The target is the head decoration protein: MANLVEKREFTPKKFYAGEFPVVTDTGTAGKEIAQYDMIMSVTDSTSGAVTLEPATTAGIANVVGIAVNAAKAEEPVVYIMTGEVFADAVNIGAVDAAAAKAALRKLSIFLK

The starting minibinder is: GLFVEVIVKNGKIIAIADHKGRRLERTLSLKEKERFLKVIRLHVENIVHRIANRLGESSVTYETTFHQ

A model of the two together, with the target as the first chain:
Amino acid sequence: MANLVEKREFTPKKFYAGEFPVVTDTGTAGKEIAQYDMIMSVTDSTSGAVTLEPATTAGIANVVGIAVNAAKAEEPVVYIMTGEVFADAVNIGAVDAAAAKAALRKLSIFLK
Amino acid sequence: GLFVEVIVKNGKIIAIADHKGRRLERTLSLKEKERFLKVIRLHVENIVHRIANRLGESSVTYETTFHQ
């Protein structure tokens, strides 16, 4: 059988800022997520299903990382759980900058 | 710019090298649920992006071969 071969080009944003190991995971968007959104987990109280959403001030305790791709509801999201990243590359929305930095630091995501 | 060759086999990224064959990353396994092509493509681009930032490259071309 012939192999599938795909060629891609892109201009990488300056996102990764250092050598700290990057650990990633995959989740499902519960609503629209923009690339580089700080994201939180949301657990459905009935089914127990966990989805990902842009982090809010109310949800700061549930921050799980930073999305590396944009996603519509129900689409997959790859996110970093750890790493060194540039602070100005991360979308924290309305969350206070110091609070976002502290939440991410607890995960071993270091804003540079 | 940076030129990267990527080999994917059985849900595993088994090689990531530049156009001269220099190994740029170790073999990585994806979780079983992440074998869907869309998810694999997202992981590949993220890994290549990280490599490009590490090497200070401002443009990237990469070619992924998916073995059956």

Every structure and every change in binding here is predicted by computation rather than measured.

What do the binder swaps K33L, H49M and T61H do to the strength of the complex? They are predicted to weaken it greatly, and no reliable bound arrangement emerges. In the starting design, our baseline, binder H49 lies against target F10, P12, K13 and Y16 and hydrogen-bonds to the K13 backbone. Methionine cannot offer that bond, a plausible cause, although the other swaps may contribute.

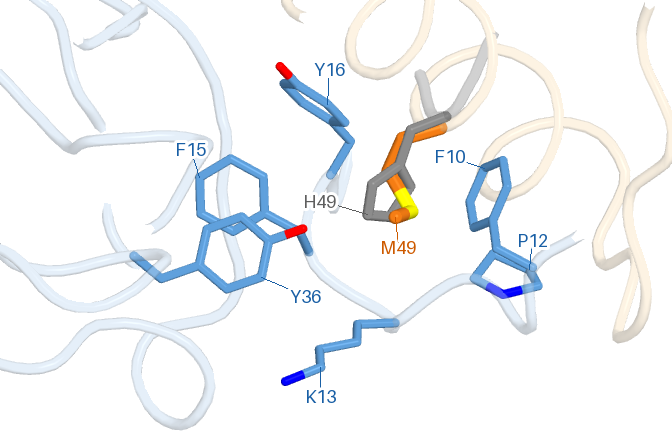
H49M near target F10, P12, K13 and Y16, with the old side chain gray, the new one orange and target residues blue. Dashes in these pictures mark polar contacts in a single prediction; only those that persist from model to model count as bonds in the text.

Do K33T, R50K and E57D strengthen binding? No, predicted binding gets weaker. Lysine at binder position 50, on the helix, keeps arginine's contacts with target Y16 and V22 and adds a hydrogen bond to the target F20 backbone. The two loop swaps hardly meet the target. Binder R41 and T61 lose some packing, but the contacts offer no clear explanation.

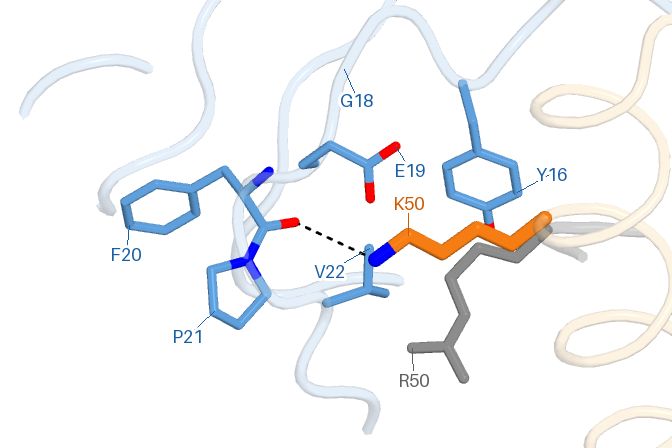
R50K beside target Y16, F20 and V22.

What's the likely effect of K38E, H43R and F66W? Likely a large loss in binding, with no dependable model of the complex. Baseline K38 forms a salt bridge with target E75, so glutamate would put like charges together. Binder H43 hydrogen-bonds to target T26, and binder F66 rests on target L4 and E6. Both receive larger side chains, so any of the three swaps could be responsible.

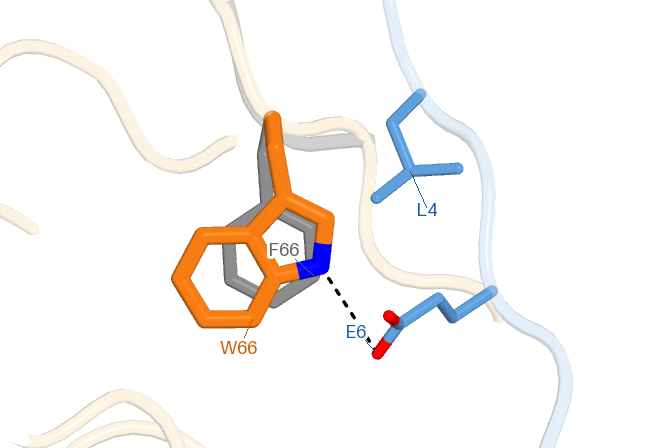
F66W beside target L4 and E6.

Do R50F, N53F and V60F hurt or help? They hurt predicted binding badly. The amide of binder N53, on the helix, hydrogen-bonds to the backbone of target K13, F15 and Y16. Phenylalanine can only lie against that loop, probably leaving polar groups unsatisfied. On the binder's fourth strand, F60 keeps its backbone bond to target F10 but loses valine's packing against target F10 and P12.

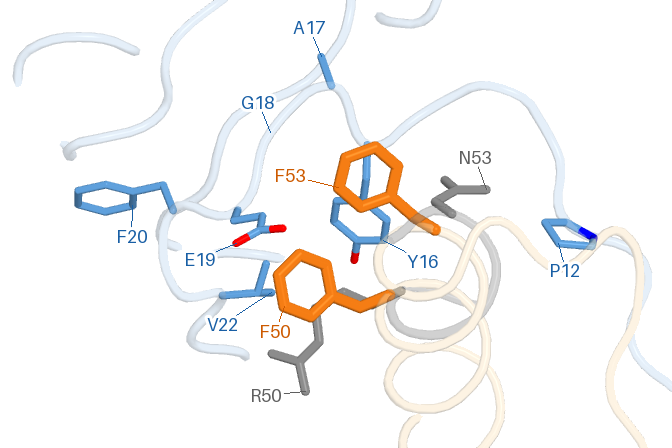
N53F and R50F near target Y16, A17, G18, E19 and V22.

What is the verdict on K33L, E34K and V60F? Strongly detrimental, by prediction. Binder loop positions 33 and 34 have little contact with the target in the baseline, which draws suspicion to position 60. Phenylalanine there touches target F10 this time but again misses P12, while binder E45, T61 and T65 each lose a contact. The ring may be too bulky, though no variant tests it alone.

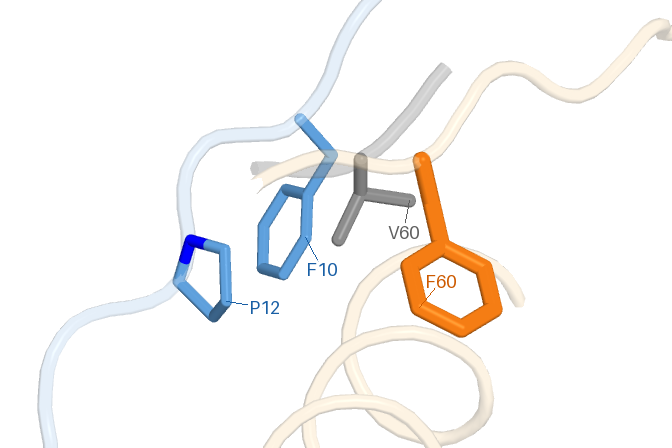
V60F beside target F10 and P12.

Do N53E, E57D and V60A improve recognition of the target? No, predicted recognition worsens sharply. Binder E53 keeps hydrogen bonds to the backbone of target F15 and Y16 but loses the one to K13. Asparagine both donates and accepts hydrogen bonds, whereas charged glutamate only accepts, which may matter against a backbone. Binder A60 also loses touch with target P12, so the blame cannot be assigned cleanly.

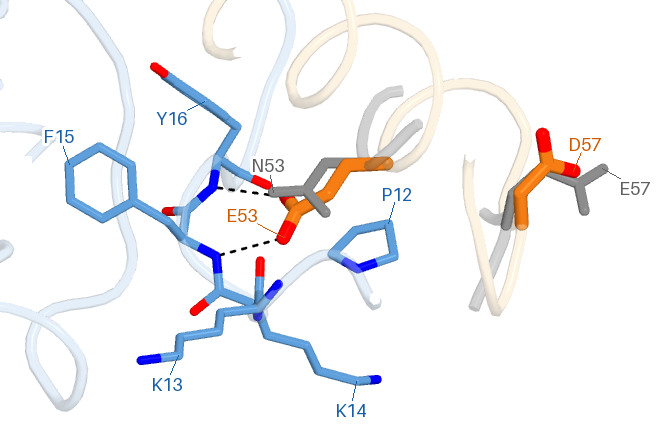
N53E and E57D along target P12 through Y16.

What do N53V, E63L and T64N do to the strength of the complex? They weaken it severely in the prediction, which cannot place the binder with confidence. Binder E63 and T64 belong to the strand that pairs with the target, meeting its V5 and E6 respectively. Those swaps may matter, but valine also removes all side-chain hydrogen bonding at binder position 53, reinforcing the suspicion that the amide is important.

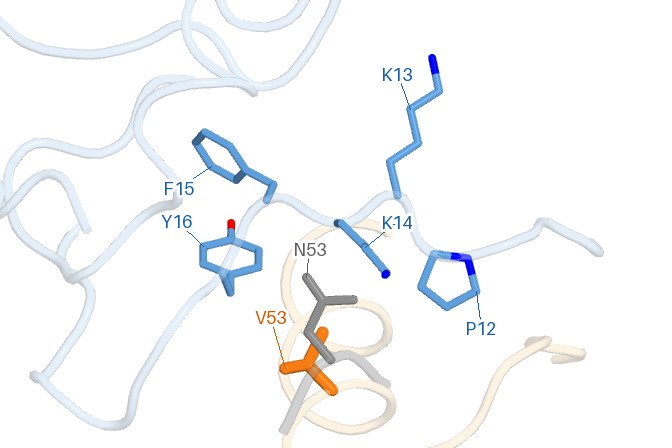
N53V near target K13, F15 and Y16.

Do L42F, E45I and S59V strengthen binding? No, modelled binding gets weaker. Binder F42 reaches the same target residues as leucine, N69 and V78, and binder V59 gains a contact with target E9. However, binder I45 no longer reaches target F10, which may account for the loss. A more hydrophobic side chain offers little if it falls short of its partner.

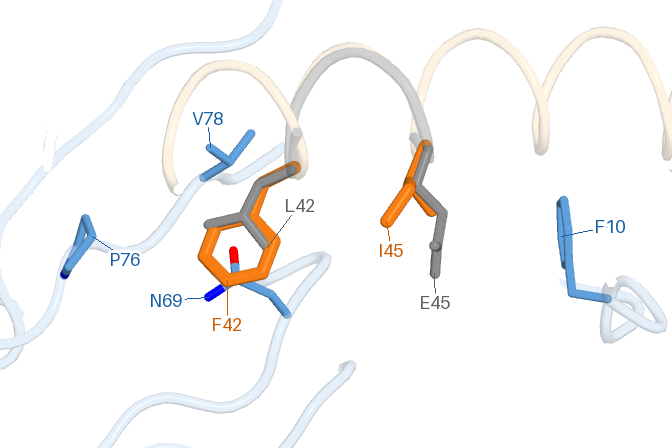
L42F and E45I with target F10, N69, P76 and V78.

What's the likely effect of K33R, V60L and H67F? Likely a steep loss in binding. Binder L60 retains the backbone bond to target F10, yet its side chain leaves both F10 and P12, again suggesting limited room. Near the binder's tail, F67 still touches target N3 but cannot make histidine's hydrogen bond, a second possible cost.

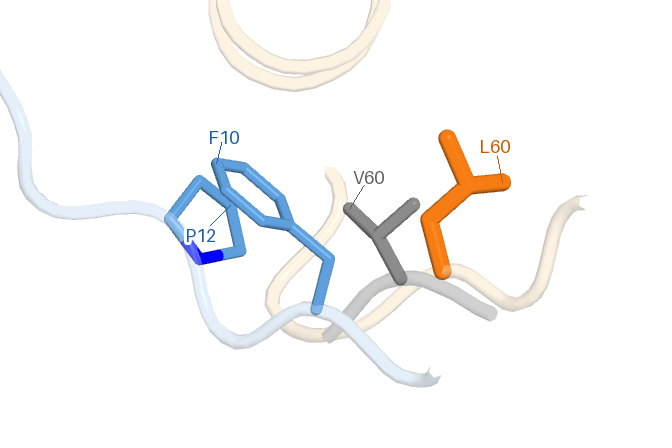
V60L beside target F10 and P12.

Do N46D, H49N and E63K hurt or help? They help predicted binding greatly, and this variant becomes the baseline. On the binder helix, D46 keeps the hydrogen bond to target Y16 and now also packs against it. The smaller binder N49 gives up its own contact with that tyrosine while preserving the bond to the target K13 backbone. Perhaps this lets aspartate, a good acceptor for a tyrosine hydroxyl, settle in better.

Binder K63 touches target V5 just as glutamate does. Elsewhere, binder K33 gains a salt bridge with target D25 and a bond to the target T26 backbone, and binder L37 meets target L4. The gain belongs to the three swaps as a group.

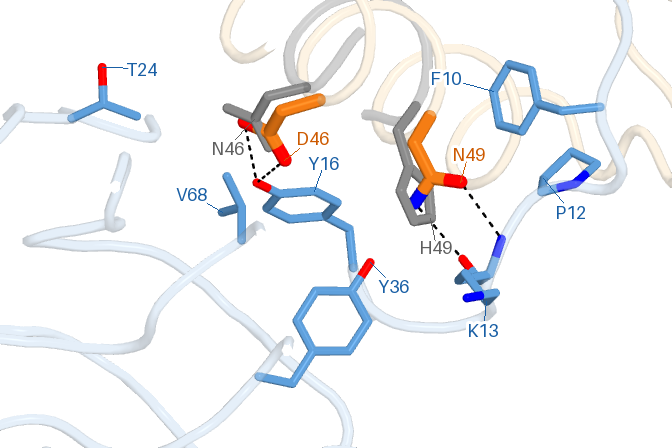
H49N and N46D among target F10, K13, Y16 and V68.

What is the verdict on adding L24M, V60A and T65I? Beneficial, by prediction, so all three join the baseline. Binder A60 keeps the backbone bond to target F10 and the contact with P12, while binder I65 offers a more hydrophobic surface to target N3 and V5. Binder M24 makes no lasting contact. New links join binder R26 to target E19 and binder N49 to target Y36. V60A also appears in the much poorer variant containing N53E, so a swap cannot be judged apart from its companions.

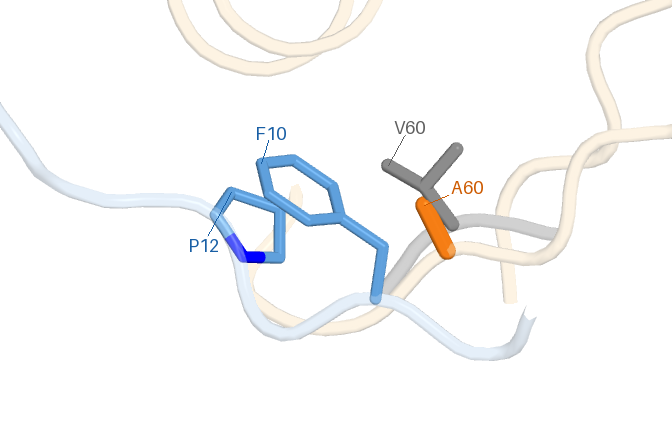
V60A beside target F10 and P12.

Do R54M, E57Q and K63R improve recognition? No, predicted recognition falls far below the new baseline. Binder Q57 and R63 keep much the same contacts, but M54, though still against target E19, cannot form arginine's salt bridge. Binder R26 loses its bridge to that glutamate as binder R22 gains one, and binder K31 and K33 both release target D25. The net loss of charge pairing is a plausible cause.

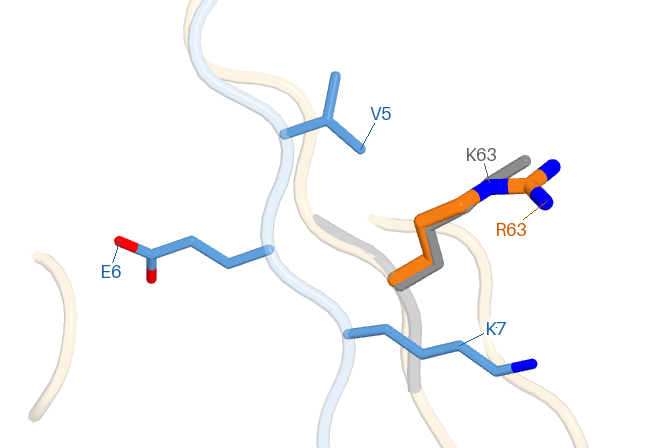
K63R beside target V5, E6 and K7.

What do E45D, D46P and F66Q do to the strength of the complex? They are expected to weaken it greatly. Binder D45 gains a salt bridge with target R8, but binder P46 loses target Y16, and proline tends to distort a helix. Binder Q66 loses both the backbone bond to target L4 and the packing against L4 and E6. Helix and strand probably both suffer.

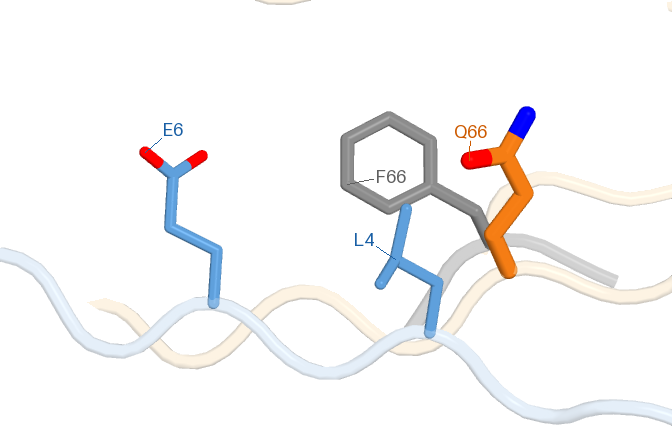
F66Q beside target L4 and E6.

Do E34D, R41P and Y62L strengthen binding? No, computed binding gets weaker. Binder L62 keeps its backbone bond to target R8 but lacks the flat ring that lies against target R8 and F10. Binder P41 forfeits a salt bridge with target E6 and may strain the helix, while the shorter binder D34 keeps only its hydrogen bond to target T26. Each swap removes something, so each may contribute.

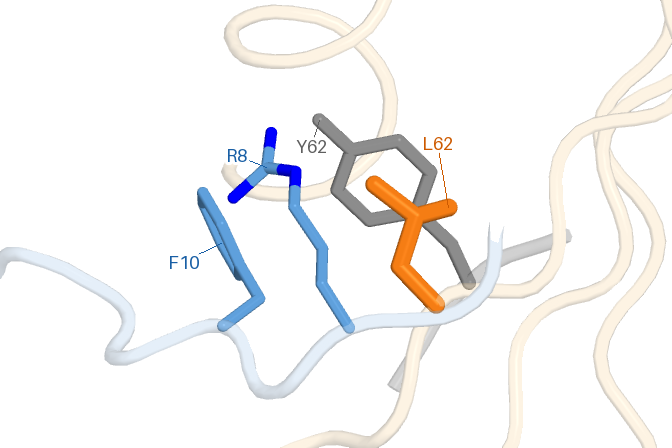
Y62L beside target R8 and F10.

What's the likely effect of K38M, R50W and T64S? Likely a major loss in binding, with no trustworthy placement of the binder. Methionine at binder position 38 cannot pair with the charge of target E75, and tryptophan at binder position 50 may crowd target Y16 and V22, where flexible arginine fits. Serine also favors strands less than threonine does. Without a reliable structure, these remain conjectures.

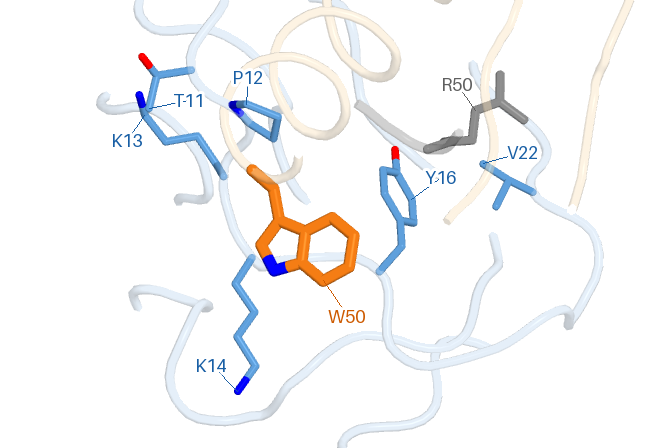
R50W near target Y16 and V22, with the variant laid onto the baseline's pose.

Do R41D, Y62H and F66H hurt or help? They hurt predicted binding severely. Binder D41 trades a salt bridge with target E6 for one with R8. Binder H62 retains tyrosine's contacts, but binder H66 keeps only its backbone bond, losing the packing against target L4 and E6. Histidine may be too small and polar there, and salt bridges to target E19 and D25 also disappear elsewhere.

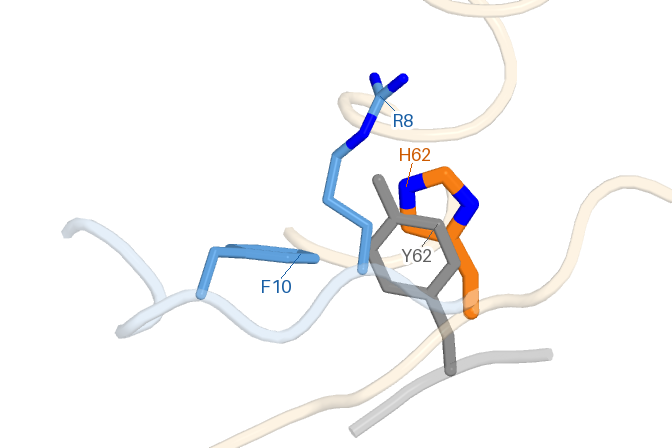
Y62H beside target R8 and F10.

What is the verdict on V39A, E45R and D46L? Highly detrimental in the prediction. Binder A39 is apparently too short to maintain valine's packing against target T26 and P76. Binder L46 touches target Y16, T24 and V68 but cannot hydrogen-bond to the tyrosine. Binder R45 still meets target F10, though its positive charge may sit poorly near target R8.

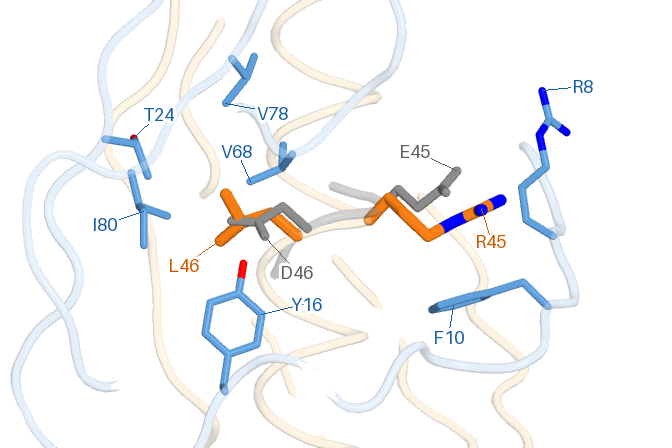
D46L and E45R among target R8, F10, Y16, T24 and V68.

Do L42V, D46P and S58K improve recognition? No, modelled recognition is far worse. Proline at binder position 46 again loses both the bond and the packing with target Y16, and the shorter binder V42 no longer reaches target P76. Binder K58, like serine, only grazes the target, so the helix swaps are the likelier causes.

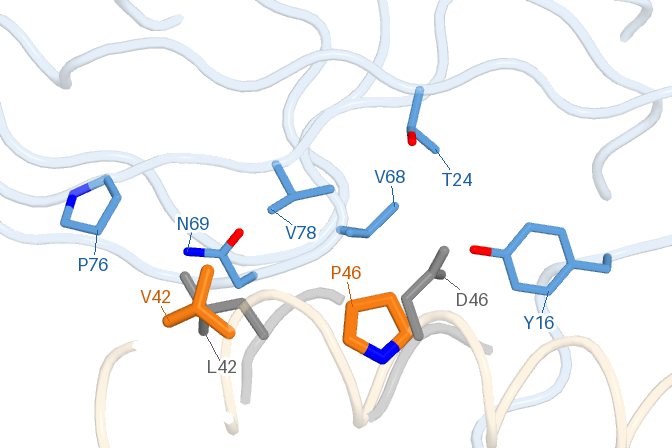
L42V and D46P among target Y16, V68, N69, P76 and V78.

The best design overall carries L24M, N46D, H49N, V60A, E63K and T65I, and is predicted to bind far better than the start: GLFVEVIVKNGKIIAIADHKGRRMERTLSLKEKERFLKVIRLHVEDIVNRIANRLGESSATYKTIFHQ

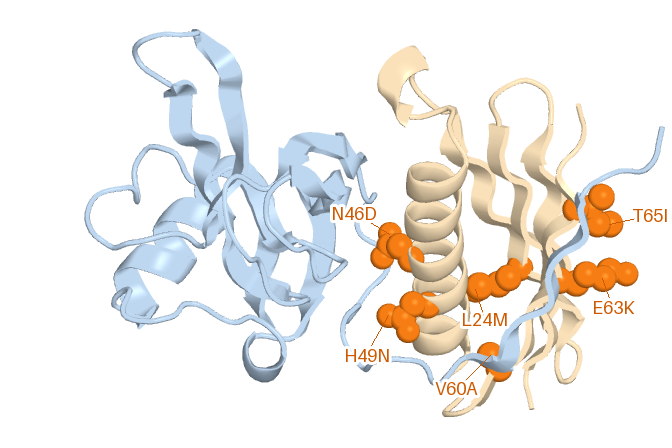
The final complex, with the target pale blue, the binder pale orange and side chains that differ from the start as orange spheres.

So what does this target want from a binder? The predictions favor a strand and a helix working together, although grouped swaps make each preference an inference. On the strand, binder positions 60, 62, 64 and 66 pair backbone to backbone with target F10, R8, E6 and L4. The favored side chains are small at 60, alanine or valine, with tyrosine at 62 and phenylalanine at 66.

On the helix, the predictions favor compact polar groups: binder D46 for target Y16, binder N49 for target Y36 and the K13 backbone, and binder N53 for the backbone of target K13, F15 and Y16. Binder V39 and L42 supply aliphatic packing around target P76, and binder R50 lies along target Y16 and V22. Positive charges surround these contacts, with binder R26 and R54 facing target E19, binder K31 and K33 facing target D25, binder K38 facing target E75, and binder R41 facing target E6.

The predictions disfavor binders that add bulk at 60, replace the amide at 53, put proline in the helix, place an aromatic ring at 50, or give up the positive charges facing the target's acidic residues.